User: The target is a methyltransferase type 12 domain-containing protein from Alphaproteobacteria.

Target sequence: MRHYEACLDRHGDSHRGVDWPNPQDAETRYAVMLDLLAGGPDDASLLDVGCGAGHLLEHIRRHDRRIAYTGLDISPAFVELCRRKFPEQRFLCLDLLADDGLDTTFDYVVMNGVFTERVGLADAEMWDFFTRLVERAFDRCRLGIAFNVMSKHVDWERADLFHVSYDRMAEFVGRRLSRHYRFRADYGLYEFTTYVFRAPNTA

Starting binder: NREELMEEILEQVEAMKEVMERMREQMQREIEDIRENSDGDDADEKVKEVRKDYKIAIIFAEIYMRKQILMLMIELEEEEE

This is the structural model for those sequences.
């Protein structure tokens, strides 16, 4: 518990310095991520980059979605946890940027909640990391990717969060990935989701 | 089971430290490789880029893993009800 409390105390004047995740908000994010697959093939393959404890997979199963899921995480302990929870599912333990061992591609790649915090990084450093990881994920998709970042259309930007404007995102995505992109910001959270497709998406 | 979730949280905290140490060790191995295969100013420039890349990757990995551990902590609190 001392390590737990030390990890949470950085917020200063709160009782525990903890941002309390809202289960409804988490479920909304999962559904928004999976909107990427709308109009796609049956049993599409999906790579969940930063799968953590497998909560997106739990959502997929609760909603009876037909998705060929693979989870990926840098942490061996999270991958081992996922393998115990879901012994029939495939989980990979690797760093997508540093490991050339991922030779396979997937119909879709999602990165949910990977880019929200930037504590300790300058904007240029976080931007460089973000663009490199998104480009690597796009190289591993056959059809499209989705990811979320904090919006600049908020009452107050937090210095420890990664806020991106629509113009900056559109310039990056259009120049480096594809002209076939969609932003979604209509789901009641302070973030937006970017979907990038290799071909025109009329679904 | 709350006790199993608590043990898992502690394992994840220790795993976070191990991941970060492994990344530092990998950085040192890459630096040694550069020094063995490059000379002078060229080697110095390559080492500088490797150190920058690993600094960023390690900070990001810590931020990411702290968030995932927090998600497990929330599950523990929900089970206490």
């Amino acid at each position: 518990m001392r390590h737990y409390e030390a990890c949470l105390d950085r917020h200063g004047d709160s009782h525990r310095g903890v941002d309390w995740p809202n289960p409804q908000d988490a479920e909304t994010r999962y559904a928004v991520m999976l909107d990427l697959l709308a109009g796609g093939p049956d049993d599409a393959s999906l790579l969940d980059v930063g799968c953590g404890a497998g909560h997106l997979l739990e959502h997929i199963r609760r909603h009876d979605r037909r998705i060929a899921y693979t989870g990926l995480d840098i942490s061996p302990a999270f991958v081992e946890l996922c393998r115990r929870k879901f012994p029939e599912q495939r989980f990979l333990c690797l760093d997508l940027l540093a490991d050339d061992g991922l030779d396979t591609t997937f119909d879709y790649v999602v990165m949910n909640g990977v880019f929200t915090e930037r504590v300790g990084l300058a904007d240029a450093e976080m931007w460089d990391f973000f663009t490199r990881l998104v480009e690597r994920a796009f190289d591993r998709c056959r059809l499209g990717i989705a990811f979320n970042v904090m919006s600049k259309h908020v009452d107050w930007e937090r210095a420890d969060l990664f806020h991106v404007s629509y113009d900056r995102m559109a310039e990056f995505v259009g120049r480096r990935l594809s002209r076939h992109y969609r932003f979604r910001a209509d789901y009641g959270l302070y973030e937006f989701t970017t979907y990038v497709f290799r071909a025109p998406n009329t679904a | 089971n709350r006790e199993e979730l608590m043990e898992e949280i502690l394992e994840q905290v220790e795993a976070m430290k191990e991941v970060m140490e492994r990344m530092r060790e990998q950085m040192q191995r890459e630096i040694e490789d550069i020094r063995e295969n490059s000379d002078g100013d060229d080697a110095d420039e390559k080492v500088k880029e490797v150190r920058k890349d690993y600094k960023i990757a390690i900070i990001f990995a810590e931020i990411y893993m702290r968030k995932q551990i927090l998600m497990l902590m929330i599950e523990l609190e929900e089970e206490e009800e």

Reply: Every structure and binding effect discussed here is computed, not measured.

User: What does Q26K+L70K do in the first round?

Reply: The pair is predicted to be strongly beneficial and becomes the baseline. On binder helix 1, Q26 has no steady partner, whereas K26 hydrogen-bonds to the backbone of target A98. On helix 2, position 70 trades packing against target L8 for target W20. The long lysines may reach new partners, but neither change can be credited separately.

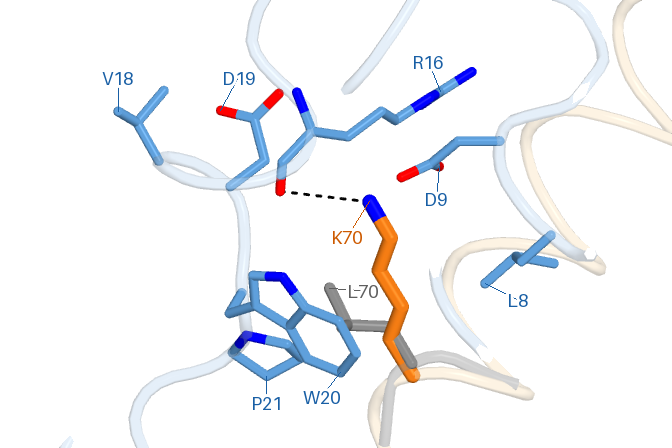
L70K is shown near target L8, D19, W20 and P21, with the old side chain gray, the new one orange and target residues blue. Here and below, any dashes link polar atoms that lie close in one sampled model; only those that persist from model to model count as bonds in the text.

User: How does E62V fare on that baseline?

Reply: It is predicted to bind much more weakly. Binder E62, on helix 2, makes no lasting target contact, yet the valine variant cannot be placed reliably on the target. No lost contact at this position explains the result.

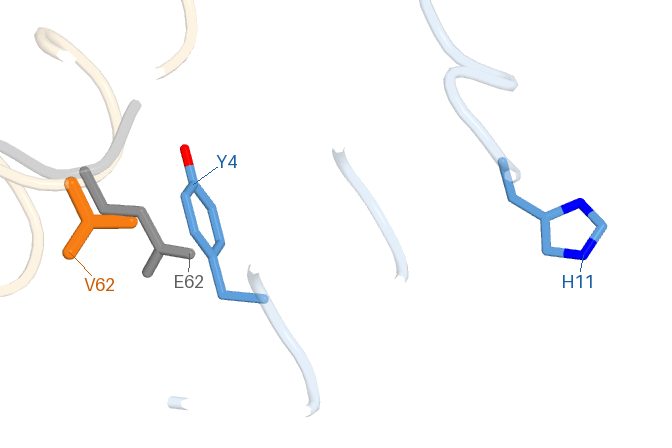
E62V is shown with target Y4 and H11.

User: And E62L?

Reply: This too is expected to be a far weaker binder, again without a dependable pose. Leucine suits helices, so valine's poor helix propensity cannot explain both results. The binder may need a charged or polar residue here.

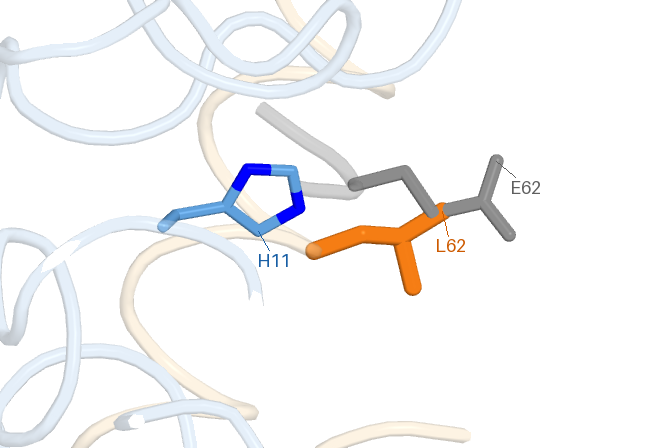
E62L appears beside target H11.

User: What about I59R+E62A+Q68I?

Reply: These helix 2 changes are predicted to be highly deleterious. In the baseline, binder I59 rests against target L121, and binder Q68 against target G52 and F78. The variant has no convincing bound arrangement. It puts charge at a hydrophobic contact and removes two polar side chains, any of which could contribute.

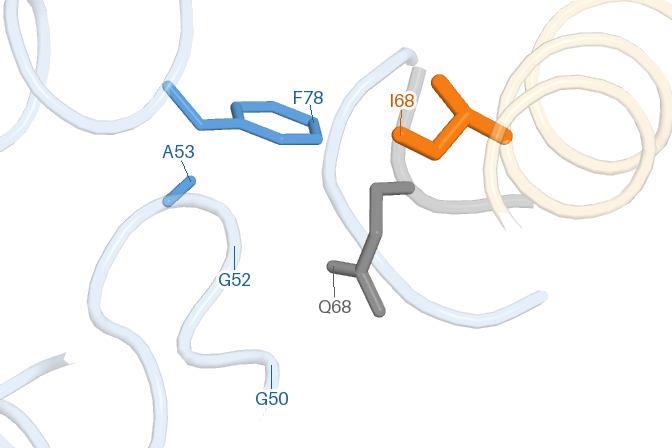
Q68I is drawn with target G50, G52, A53 and F78.

User: What happens with I56Q?

Reply: Weaker binding is predicted. Binder I56, on helix 2, nestles among target L121, E125 and F129, while glutamine keeps only E125. A polar amide is probably a poorer match for the leucine and phenylalanine in this patch.

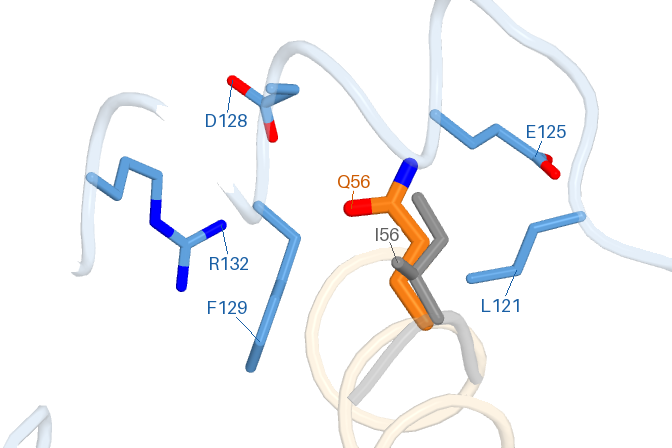
I56Q is shown among target L121, E125 and F129.

User: How about E62P?

Reply: The change is predicted to be severely deleterious, and no reliable complex emerges. Proline can disrupt a helix, but valine and leucine also fare badly here, so losing the glutamate is the likelier common cause.

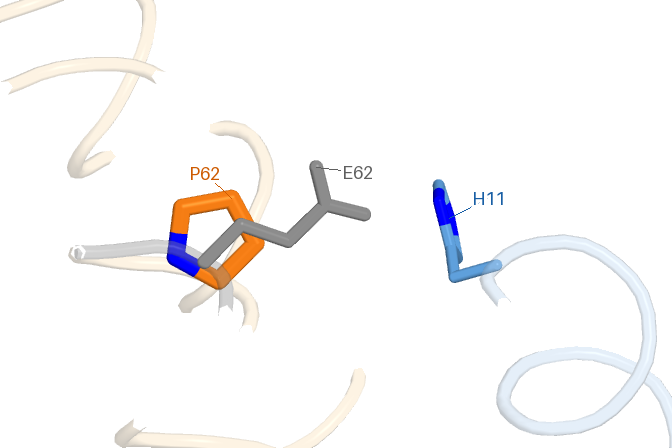
E62P is drawn next to target H11.

User: What does L5E+A57P+E78D do?

Reply: This variant is expected to bind far more weakly. Binder L5, on helix 1, has no steady partner, while A57 and E78, on helix 2, only graze target F129 and P23, respectively. The variant's placement is too uncertain to assign new contacts. Proline may distort helix 2, though this round does not isolate it.

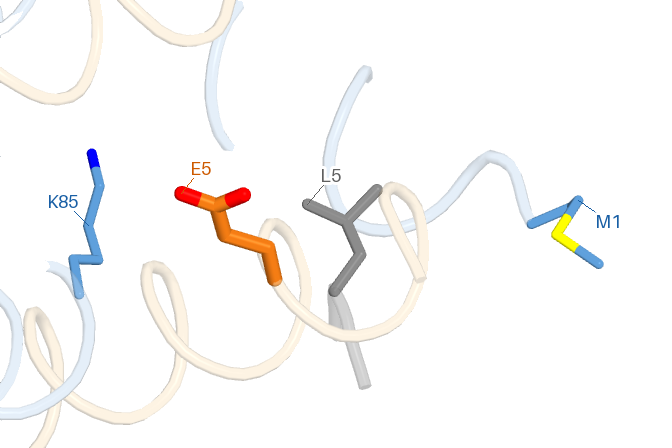
L5E appears with target M1 and K85.

User: And F60M?

Reply: It is predicted to bind more tightly and becomes the baseline. Binder F60, on helix 2, touches target V114, F115, M126 and F129. Methionine keeps the last two and exchanges the others for target L121, perhaps because its flexible chain adapts to this hydrophobic pocket. Binder D53 also gains packing against target R132, and binder Y64 switches a hydrogen bond from the backbone of target G50 to that of G52.

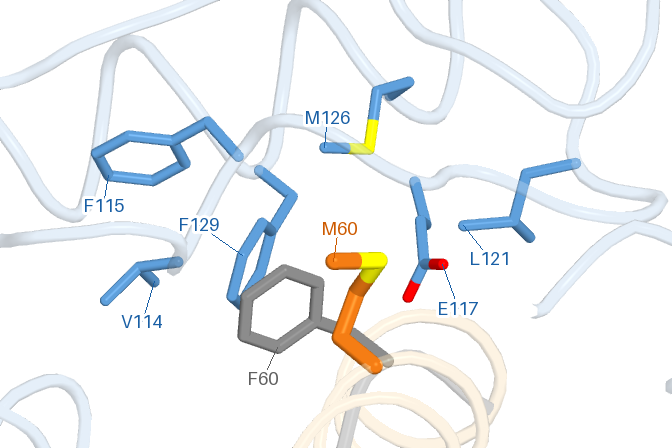
F60M is shown with target V114, F115, L121, M126 and F129.

User: What comes of A61L?

Reply: A much weaker binder is expected. Both alanine and leucine at this helix 2 position merely brush target I74, so the local contact explains little. Elsewhere, binder V19 loses target I74, binder D53 loses its packing against target R132, and binder Q12 loses a hydrogen bond to the backbone of target F78. The added bulk may disturb how the helices sit, despite gains such as a salt bridge from binder K55 to target E125.

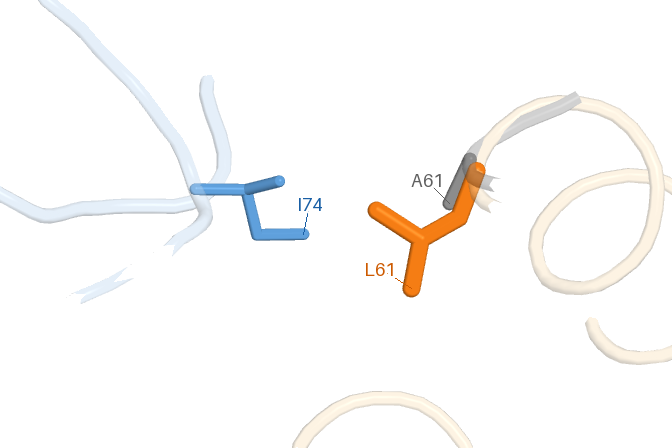
A61L is drawn beside target I74.

User: How does Y64Q compare?

Reply: It is predicted to be roughly neutral, so the baseline keeps tyrosine. Binder Y64, on helix 2, lies against target G50, D73 and I74, hydrogen-bonding to D73 and the G52 backbone. Glutamine instead bonds to the backbones of target G113 and V114 and leans on V114. One set of polar contacts seems to compensate for the other.

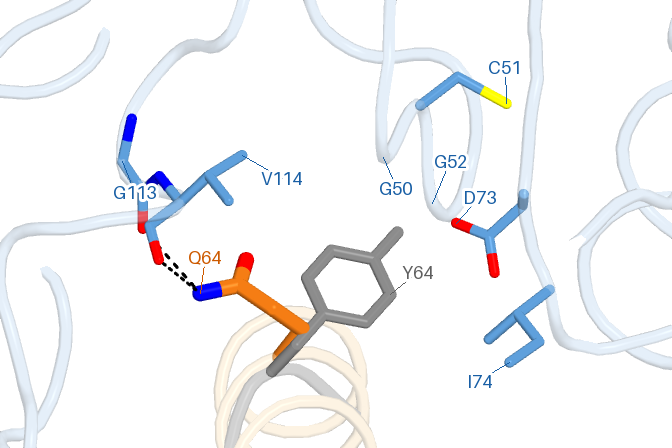
Y64Q appears among target G50, G52, D73, I74, G113 and V114.

User: What about E8Y+I9E?

Reply: Binding is predicted to be much weaker. On binder helix 1, Y8 still touches target L81 but cannot keep the glutamate's salt bridge to target R84. Binder position 9 leaves target Y4 for L81 and a salt bridge with K85. The binder shifts, its Q12 losing hydrogen bonds to the backbones of target A77 and F78, and its V19 losing target I74. The new contacts apparently do not compensate, though neither change can be singled out.

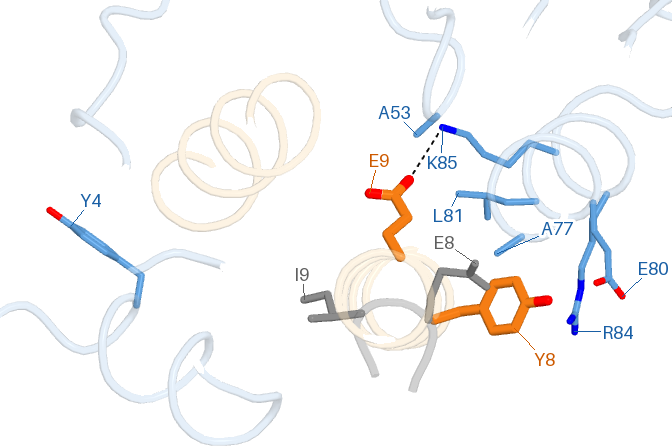
E8Y+I9E is shown with target Y4, L81, R84 and K85.

User: What does Q68L do?

Reply: It is predicted to be strongly deleterious. Binder Q68 sits against target G52 and F78, and with leucine no trustworthy pose remains. Since the two side chains are similar in size, the polar amide probably matters.

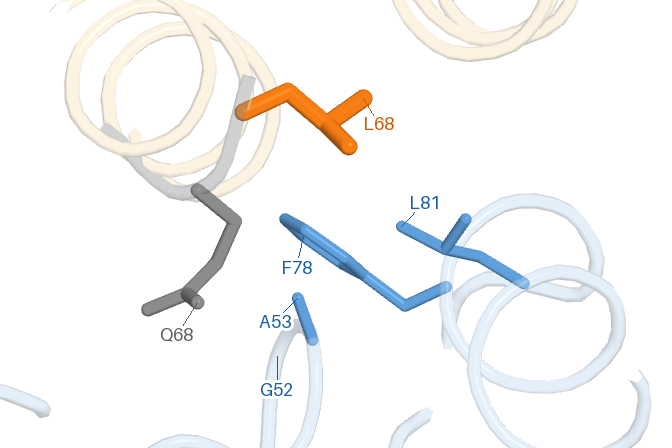
Q68L is drawn with target G52, A53, F78 and L81.

User: And M6R?

Reply: The predicted effect is about neutral, and the change is not carried forward. Binder M6, on helix 1, has no steady partner in the baseline, while arginine reaches target Y4. Binder L72 gains target L81 as binder E8 loses it, so the small exchanges may balance out.

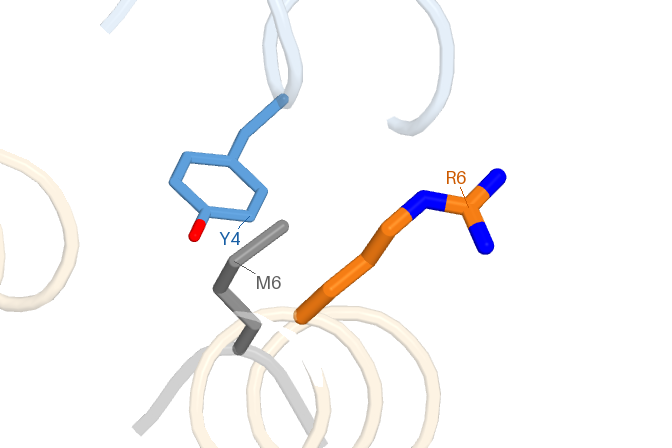
M6R appears beside target Y4.

User: How does I56H+Q68I fare?

Reply: It is expected to be a far weaker binder. Binder I56 contacts target E125 and F129 in the baseline, and binder Q68 contacts target G52 and F78, but the variant has no credible placement. This agrees with the earlier costs of a polar residue at 56 and a hydrophobic one at 68, without separating them.

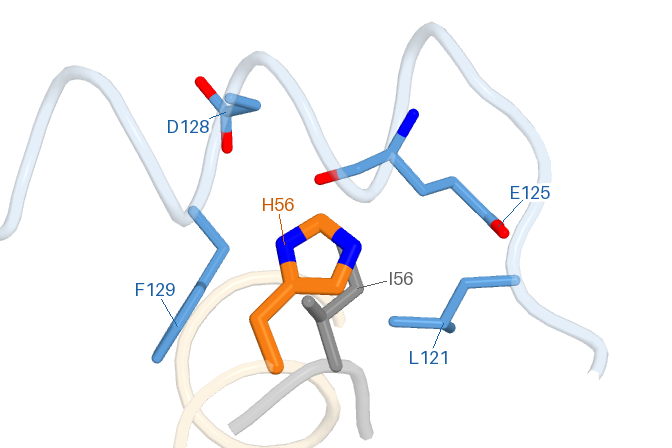
I56H is laid onto the earlier design's pose, with target L121, E125, D128 and F129.

User: What happens with E8L+E30K+M60W?

Reply: The combination is predicted to bind more tightly and becomes the baseline. Binder L8 gives up target L81 and the R84 salt bridge to lie against target F78. Binder position 30, also on helix 1, has no steady contact before or after. Binder W60 keeps target M126 and F129, leaves L121, and both touches V114 and hydrogen-bonds to its backbone.

The pose shifts, bringing binder A15, I63 and M65 against target P76, L121 and S75, respectively, while binder Q12 loses its hydrogen bonds to the target backbone. Tryptophan's large ring and hydrogen-bond donor plausibly suit the pocket, but the gain belongs to the three changes together.

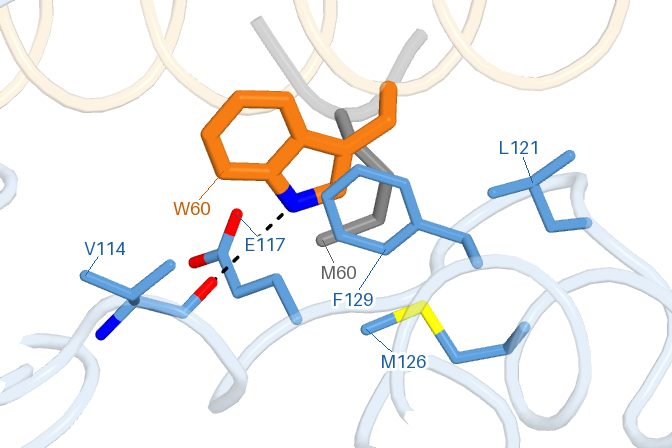
M60W is shown among target V114, L121, M126 and F129.

User: Which design is best overall?

Reply: The one carrying E8L+Q26K+E30K+F60W+L70K relative to the start. It is predicted to bind much more tightly than the starting binder, with a confidently modelled interface.

Final sequence: NREELMELILEQVEAMKEVMERMREKMQRKIEDIRENSDGDDADEKVKEVRKDYKIAIIWAEIYMRKQIKMLMIELEEEEE

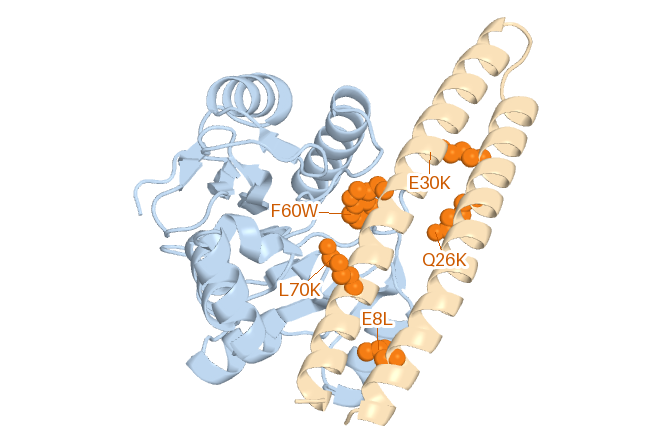
The whole final complex shows the target in pale blue and the binder in pale orange, with side chains that differ from the start as orange spheres.

User: What does this target want from a binder?

Reply: The predictions favor hydrophobic side chains at binder positions 56, 59, 60 and 63 on helix 2, facing the target surface around V114, L121, M126 and F129. At 60, methionine improves on phenylalanine, and tryptophan features in the best combination. Nearby, they favor hydrogen-bonding groups: binder Y64 and Q68 both bond to target D73 in the final model, and glutamine is tolerated at 64.

Binder L8, Q12 and L72 gather around target F78, while binder V19 and M65 cover target I74. Lysines complement the acidic sites, with binder K26 pairing with target D95 and D99, and binder K70 with target E117.

The predictions disfavor a polar residue at binder position 56, leucine at 61, hydrophobic replacements for Q68, and probably proline within helix 2. They also favor keeping binder E62 over the nonpolar alternatives tried, even though it has no steady target contact.